The target is a bacterial protein containing an archease domain. Its binding site combines a helical face, a short strand and neighbouring loops, with both charged and hydrophobic side chains.

Target sequence: MKEIQTGFVILDHPADLGIEAHGKTLAESFEQAALGLMSVIVDLATVEPIQSKKLQLKAADVEQLLVKWLAEILYLYDGQRFVASTFTVTKLAPDQLNATVRGEKLSAAKHLTKLDVKAITYHQLLVCEDEQGARVRVFLDI

The starting design is a 76-residue minibinder: NRAIEGLSPEQQREYGRQARRIWQEFAYADYLRYKARERAGLPVTKAEYRAAEAARVERFRREHPEYYPFLLLLLQ

Modelled complex:
């Protein structure tokens, strides 16, 4: 005979933050995921999209491609000090992505930064697409 | 760390980028194993996931000692 106890427990979860993004196409969902990532990192209202960079990425499958896509955007920020705020995916195949990203150089006087993101993870990664649209999910290590 | 102190800021950022890239490649290999477990109806437990992450750190240290200090910064 088991008794149900009133109470709660704290579950052992690593500190992370999930993004789920939607679009009419998979390319749009990738664009929205990138926007979600940068919205965690910086107040996007403080970022002017005055400079552009072209990206070409390859991967083994679309799931790895999503992770590489977001990882490259993160590298632009923490490795090159470029704050991307506008994302246009111009080609998306299971193993390849071409995009143009727009933003500007990071400036402490101008940009309001928020959370540090350490890495893009494969935890609970989801990439799905059907006739109704596309959805992706990715968890960030913060 | 003395290895880190001998690098310019640009070099430190590039080493950090390489450490993250390698870590994510190892993470992808683990992801493929987890997906195979799910397809077989035997999803990994939380304990197995944590053990696999610890093994991933050790593999990284062994195979890429030059980047390991930067992995430690990433994981703290």
């Amino acid at each position: 005979m088991k008794e149900i106890q009133t109470g709660f427990v704290i579950l052992d979860h690593p500190a992370d933050l999930g993004i789920e993004a939607h679009g009419k196409t998979l390319a749009e969902s990738f664009e929205q995921a990138a926007l979600g990532l940068m919205s965690v990192i910086v107040d996007l209202a403080t970022v002017e999209p005055i400079q552009s960079k072209k990206l070409q990425l390859k991967a083994a499958d679309v799931e790895q491609l999503l992770v590489k896509w977001l990882a490259e955007i993160l590298y632009l920020y923490d490795g090159q000090r470029f704050v991307a705020s506008t994302f246009t995916v111009t080609k998306l195949a299971p193993d390849q992505l071409n995009a143009t990203v727009r933003g500007e150089k990071l400036s402490a006087a101008k940009h309001l930064t928020k959370l540090d993101v350490k890495a893009i993870t494969y935890h609970q990664l989801l990439v799905c697409e059907d006739e109704q649209g596309a959805r992706v999910r990715v968890f960030l290590d913060i | 760390n003395r290895a880190i102190e001998g690098l310019s800021p640009e070099q430190q950022r590039e080493y950090g980028r390489q450490a993250r890239r390698i870590w994510q490649e190892f993470a992808y290999a683990d992801y493929l194993r987890y997906k195979a477990r799910e397809r077989a109806g035997l999803p990994v437990t939380k304990a197995e996931y944590r053990a696999a992450e610890a093994a991933r750190v050790e593999r990284f240290r062994r195979e890429h000692p030059e980047y390991y200090p930067f992995l430690l910064l990433l994981l703290q």

All structures and binding changes here come from computation rather than experiment. Each round mutates the baseline, the best design so far.

Round 1 makes Tyr28Phe/Arg50Leu. In the binder's first helix, Tyr28 rests against target Ala60, Asp61, Gln64 and Tyr122 and hydrogen-bonds to Asp61; Arg50, in the second helix, has no lasting target contact. The pair is predicted to impair binding severely, and no reliable bound arrangement emerges. Losing the tyrosine hydroxyl may matter, but the mutations are not tested separately.

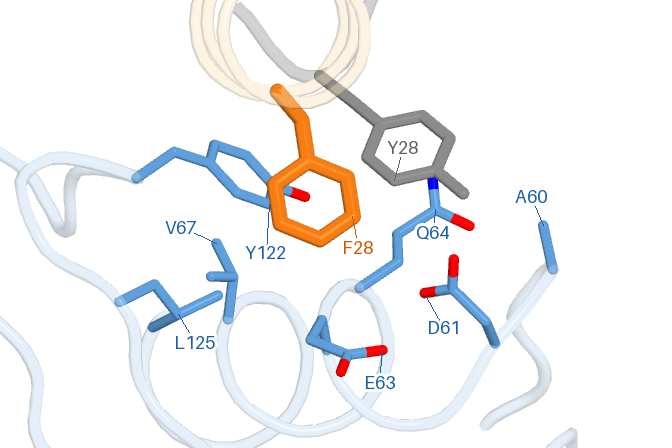
Tyr28Phe, overlaid on the baseline pose near target Asp61, Gln64 and Tyr122, with the old side chain gray, the new one orange and target residues blue. The close-ups each come from a single predicted structure, whose polar contacts are dashed; only those that persist from model to model count as bonds in the text.

Round 2 tries Arg17Asn in the first helix, where the arginine forms a salt bridge with target Glu72 and lies against Tyr75. Binding is predicted to improve, and this becomes the baseline. Asn17 keeps the Tyr75 contact without the salt bridge. A compact polar residue may suit this spot, though the contacts alone do not explain the gain.

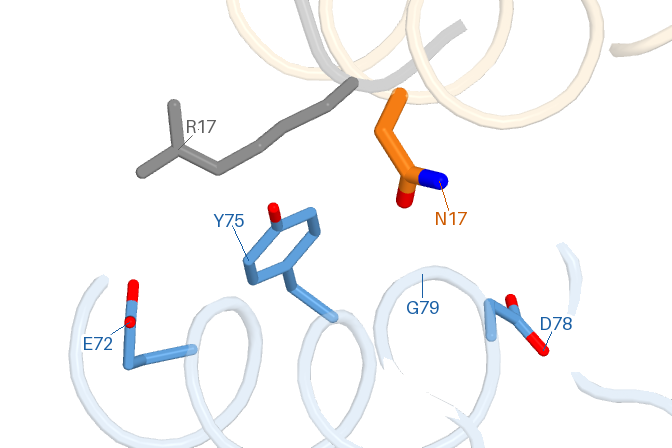
Arg17Asn beside target Glu72 and Tyr75.

Round 3, Tyr28Ser, replaces the ring that touches target Ala60, Asp61, Gln64 and Tyr122. Expected affinity drops sharply, and the binder cannot be placed with confidence. Serine has a hydroxyl but probably lacks the reach and surface to stand in for tyrosine.

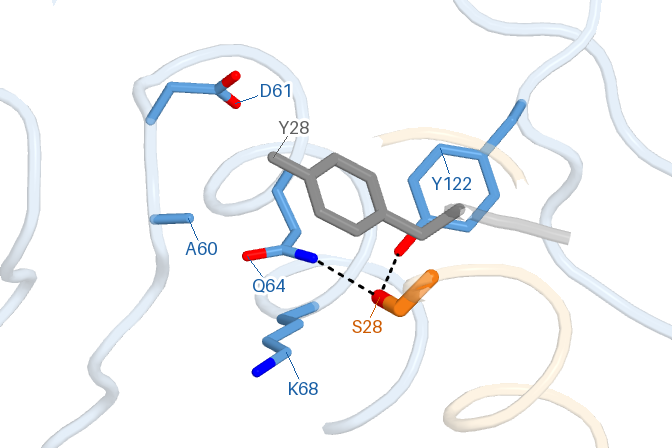
Tyr28Ser with target Asp61, Gln64 and Tyr122.

In round 4, Arg13Lys changes a first-helix residue that only grazes target Asp78, Gly79 and Arg81. Predicted binding is essentially unchanged, so the baseline stays. Lysine contacts Asp78 and Gly79 and hydrogen-bonds to the Asp78 backbone, suggesting that either long, basic side chain can serve.

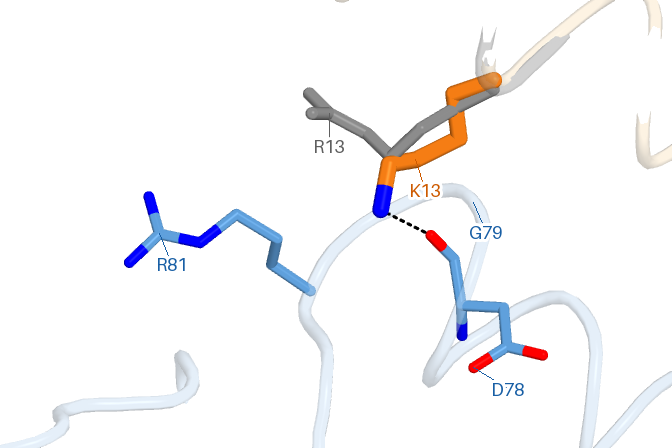
Arg13Lys near target Asp78, Gly79 and Arg81.

Round 5 introduces Arg20Leu. From the first helix, Arg20 touches target Leu74, forms a salt bridge with Asp78 and hydrogen-bonds to the Lys118 backbone. The mutation is expected to reduce affinity and is dropped. Leucine sits against target Tyr75 and Ala119, which apparently does not repay the lost polar bonds. Binder Arg13 also ends up near the like-charged target Arg81.

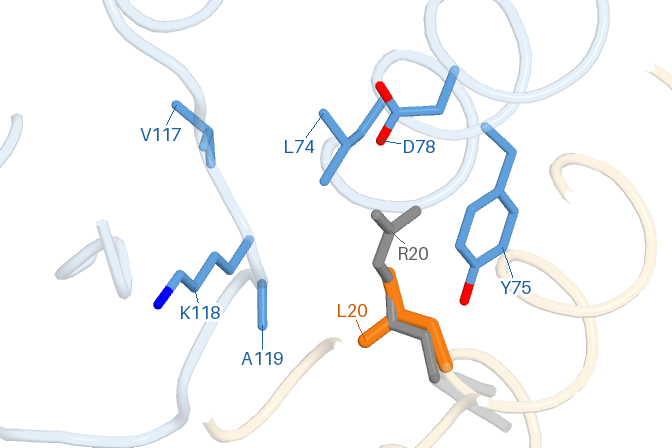
Arg20Leu among target Tyr75, Asp78, Lys118 and Ala119.

Round 6 tests Tyr31Val, further along the same helix, where the tyrosine lies against target Glu63, Tyr122 and Leu125. A large loss of binding is predicted, with no dependable pose. Valine may be too short to cover this patch, and its branching near the backbone is unfavorable in helices.

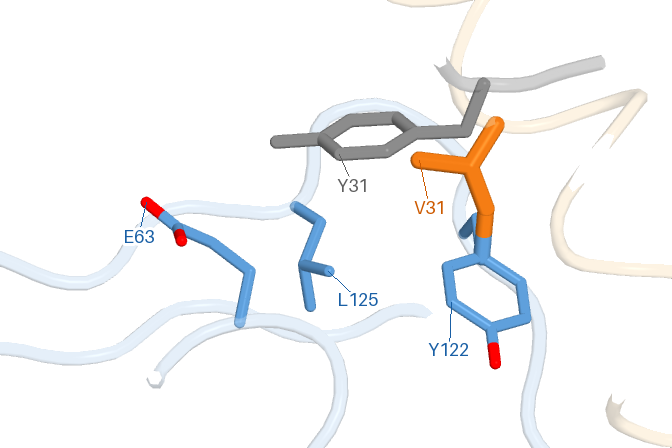
Tyr31Val facing target Glu63, Tyr122 and Leu125.

Round 7, Arg20Met, again replaces the arginine that engages target Leu74, Asp78 and Lys118. Expected affinity holds about level, and the baseline is retained. Methionine touches target Tyr75 and Ala119 as leucine does, and binder Arg13 again approaches target Arg81, but binder Asn17 now hydrogen-bonds to the target's Tyr75 backbone. The salt bridge thus appears dispensable, perhaps when a long, flexible chain fits well enough to compensate.

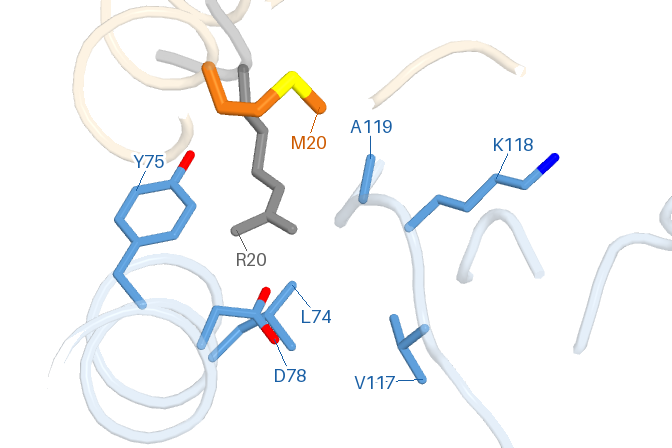
Arg20Met among target Tyr75, Asp78, Lys118 and Ala119.

In round 8, Arg20Glu reverses the charge of the residue paired with target Asp78. This is predicted to impair binding greatly. Glutamate merely brushes target Lys118 and Ala119. It probably repels Asp78, and it cannot donate arginine's hydrogen bond to the backbone.

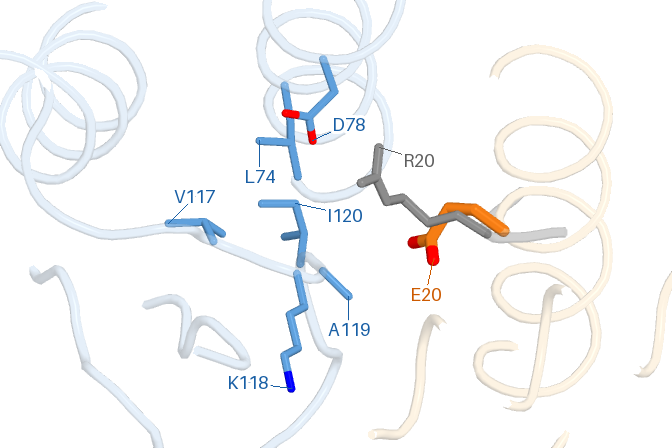
Arg20Glu near target Asp78, Lys118 and Ala119.

Round 9 combines Arg20Ala/Arg21Tyr. Arg20 holds its contacts with target Leu74, Asp78 and Lys118, while neighbouring Arg21 only skims Glu72 and Tyr75. Together they are expected to reduce affinity substantially. Both new residues touch target Tyr75; the Ala20 backbone hydrogen-bonds to it, and Tyr21 bonds to Glu72. Binder Arg13 again nears target Arg81. Losing the long side chain at 20 is a plausible cause, but neither mutation is isolated.

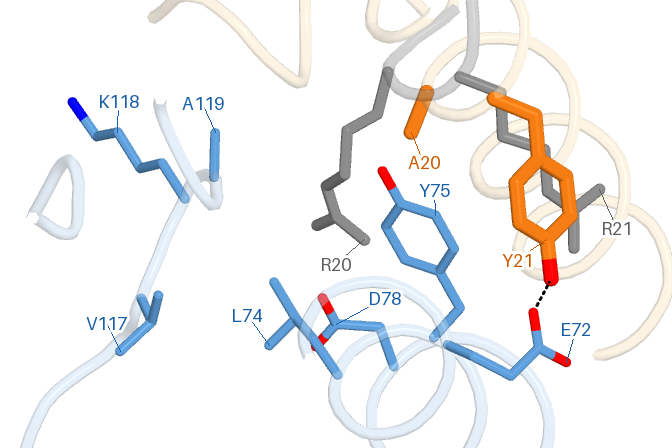
Arg20Ala/Arg21Tyr with target Glu72, Tyr75 and Asp78.

Round 10 makes Tyr15Arg/Tyr31His in the first helix. Tyr15 has no persistent target contact, whereas Tyr31 touches target Glu63, Tyr122 and Leu125. The pair is predicted to improve binding and forms the new baseline. His31 stays against Tyr122 and hydrogen-bonds to Glu63, which also gains a salt bridge from binder Lys35. Arg15 remains out of regular contact. A smaller, polar ring may suit the acidic Glu63, although the credit belongs to the pair.

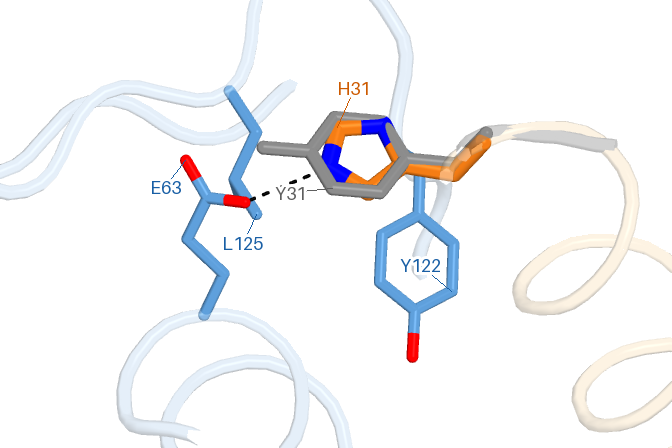
Tyr31His facing target Glu63, Tyr122 and Leu125.

Round 11 tries Gln24Leu, replacing a first-helix glutamine that hydrogen-bonds to the backbone of target Ile120. It is expected to enhance affinity and joins the baseline. Leucine settles against target Val67 and Tyr122, and covering this hydrophobic surface likely outweighs the lost bond. Binder Arg13 and Asn17 gain hydrogen bonds to the backbones of target Asp78 and Tyr75, respectively, while binder Arg20 leaves target Leu74.

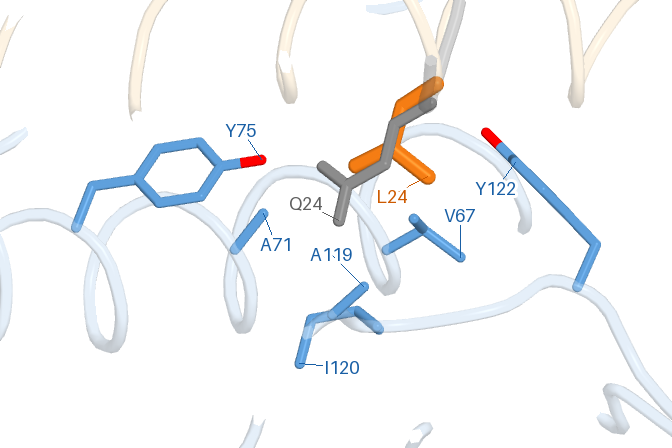
Gln24Leu near target Val67, Ile120 and Tyr122.

In round 12, His31Ile replaces the ring that bonds to target Glu63 and touches Tyr122. Predicted binding falls steeply. Isoleucine keeps the Tyr122 contact but cannot bond to Glu63. Binder Tyr28 loses touch with target Ala60, and binder Lys35 no longer nestles against Glu63. As with valine, a branched aliphatic residue seems a poor substitute for a ring.

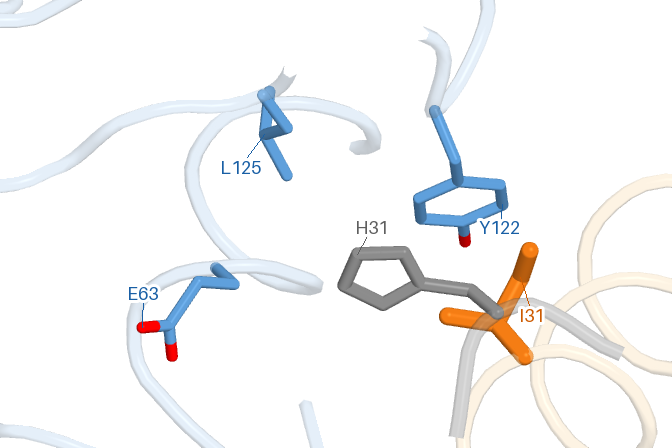
His31Ile facing target Glu63 and Tyr122.

Round 13 tests Arg13Gln. In this baseline, Arg13 hydrogen-bonds to the backbones of target Asp78 and Gly79 and touches Asp78 and the like-charged Arg81. The change is predicted to impair binding. Glutamine contacts Asp78 and Gly79 without those bonds; binder Asn17 also loses its hydrogen bond, and binder Leu24 parts from target Tyr122. A long, basic donor seems worth more than relief from charge repulsion.

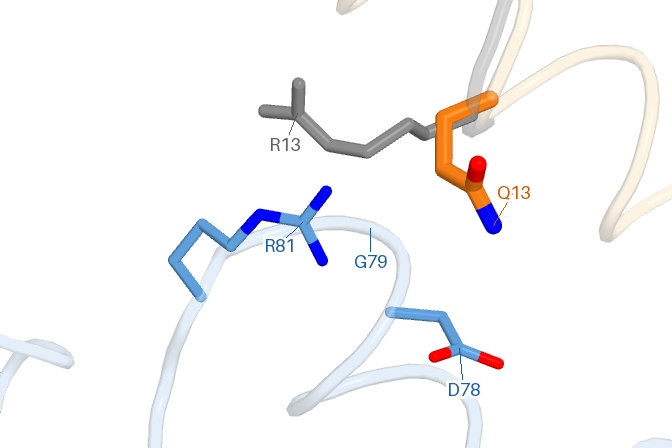
Arg13Gln near target Asp78, Gly79 and Arg81.

Round 14 pairs Glu14Ala/His31Asn. First-helix Glu14 lightly contacts target Gly79 and Gln80, while His31 engages Glu63 and Tyr122. Affinity is expected to decline. Ala14 makes no regular contact, and Asn31 touches target Tyr122 without bonding to Glu63, while binder Leu24 loses its Tyr122 contact. Asparagine may be too short, but Glu14Ala could also contribute.

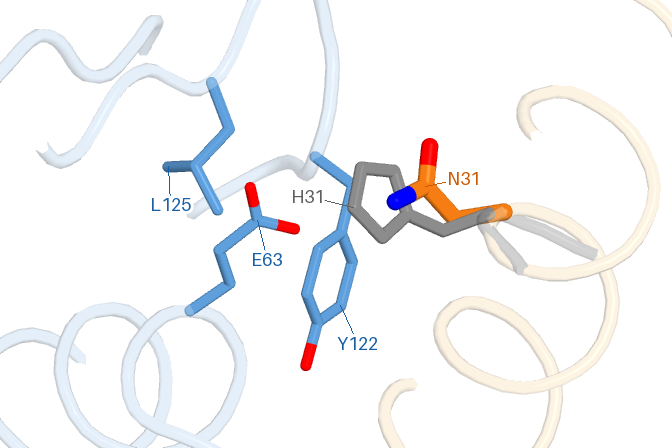
His31Asn facing target Glu63 and Tyr122.

Round 15, Tyr28Asp, swaps the residue that bonds to target Asp61 and rests on Ala60, Gln64 and Tyr122. The prediction is much weaker binding, with no trustworthy placement on the target. Aspartate likely suffers both from lacking the ring and from bringing negative charge toward Asp61.

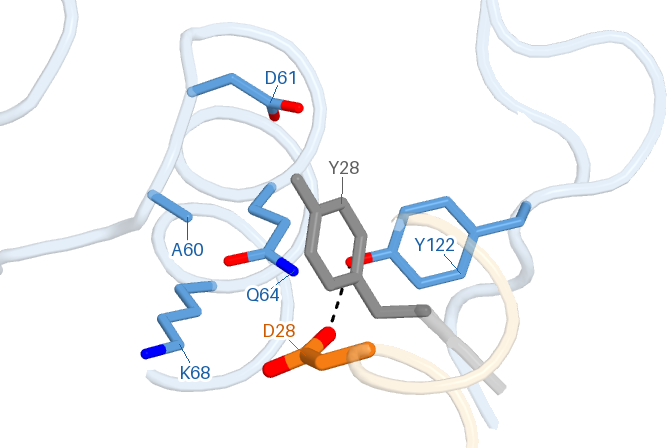
Tyr28Asp with target Asp61, Gln64 and Tyr122.

Round 16 makes Leu24Phe, where leucine touches target Val67 and Tyr122. This is expected to reduce affinity strongly. Phenylalanine instead contacts target Ala71, Ala119 and Ile120, and binder Asn17 loses its hydrogen bond to target Tyr75. The ring may be too bulky for leucine's niche, so hydrophobicity alone appears insufficient.

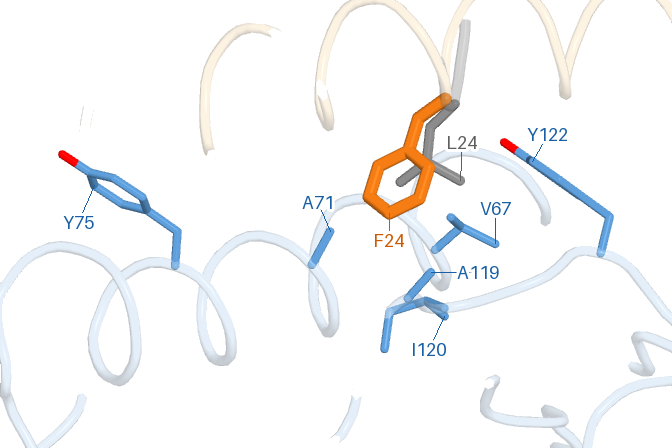
Leu24Phe among target Val67, Ala71, Ala119, Ile120 and Tyr122.

In round 17, Arg21Gln replaces an arginine that now forms a salt bridge with target Glu72 and lies against Tyr75. Binding is predicted to weaken, and the baseline stands. Glutamine holds neither contact, and binder Asn17 loses its hydrogen bond to Tyr75 while binder Arg20 shifts away from that residue. Arginine's reach and charge probably help secure this stretch of helix.

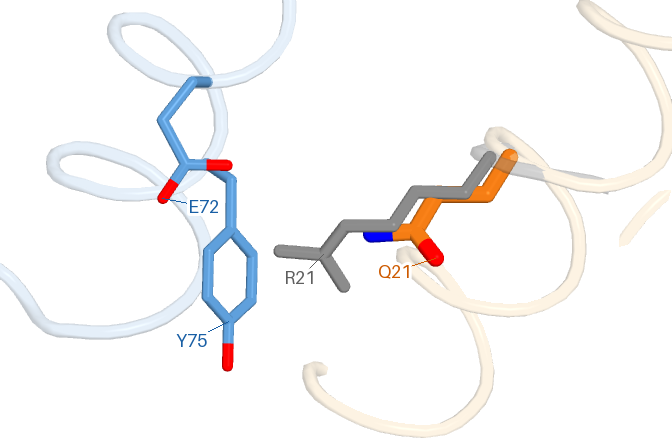
Arg21Gln near target Glu72 and Tyr75.

The best design overall is the round 11 baseline, carrying Tyr15Arg/Arg17Asn/Gln24Leu/Tyr31His. It is predicted to bind far better than the starting design, with a confidently modelled interface.

Final sequence: NRAIEGLSPEQQRERGNQARRIWLEFAYADHLRYKARERAGLPVTKAEYRAAEAARVERFRREHPEYYPFLLLLLQ

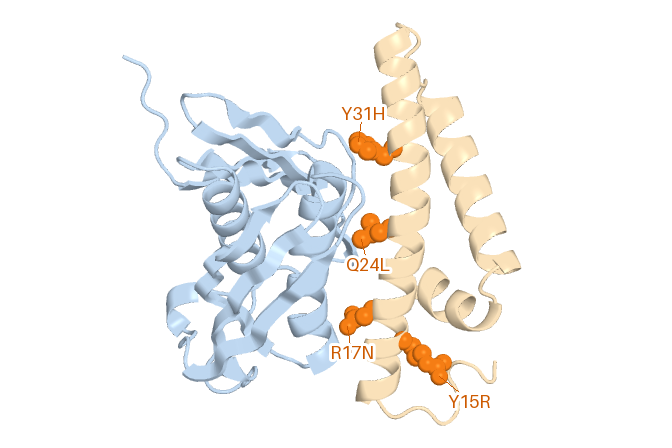
The final complex, with the target pale blue, the binder pale orange and side chains that differ from the start as orange spheres.

The predictions favor a binder whose first helix carries most of the interface. Around target Tyr122, they favor leucine at binder position 24 against Val67, tyrosine at 28 bonding to Asp61, and histidine at 31, introduced alongside Arg15, bonding to Glu63 with support from Lys35. Around target Tyr75, they favor asparagine at binder position 17, arginine at 21 for Glu72, arginine or methionine at 20, and a long, basic residue at 13 for the backbone near Asp78. They argue against serine or aspartate at 28, valine or isoleucine at 31, phenylalanine at 24, leucine or especially glutamate at 20, and glutamine at 13 or 21.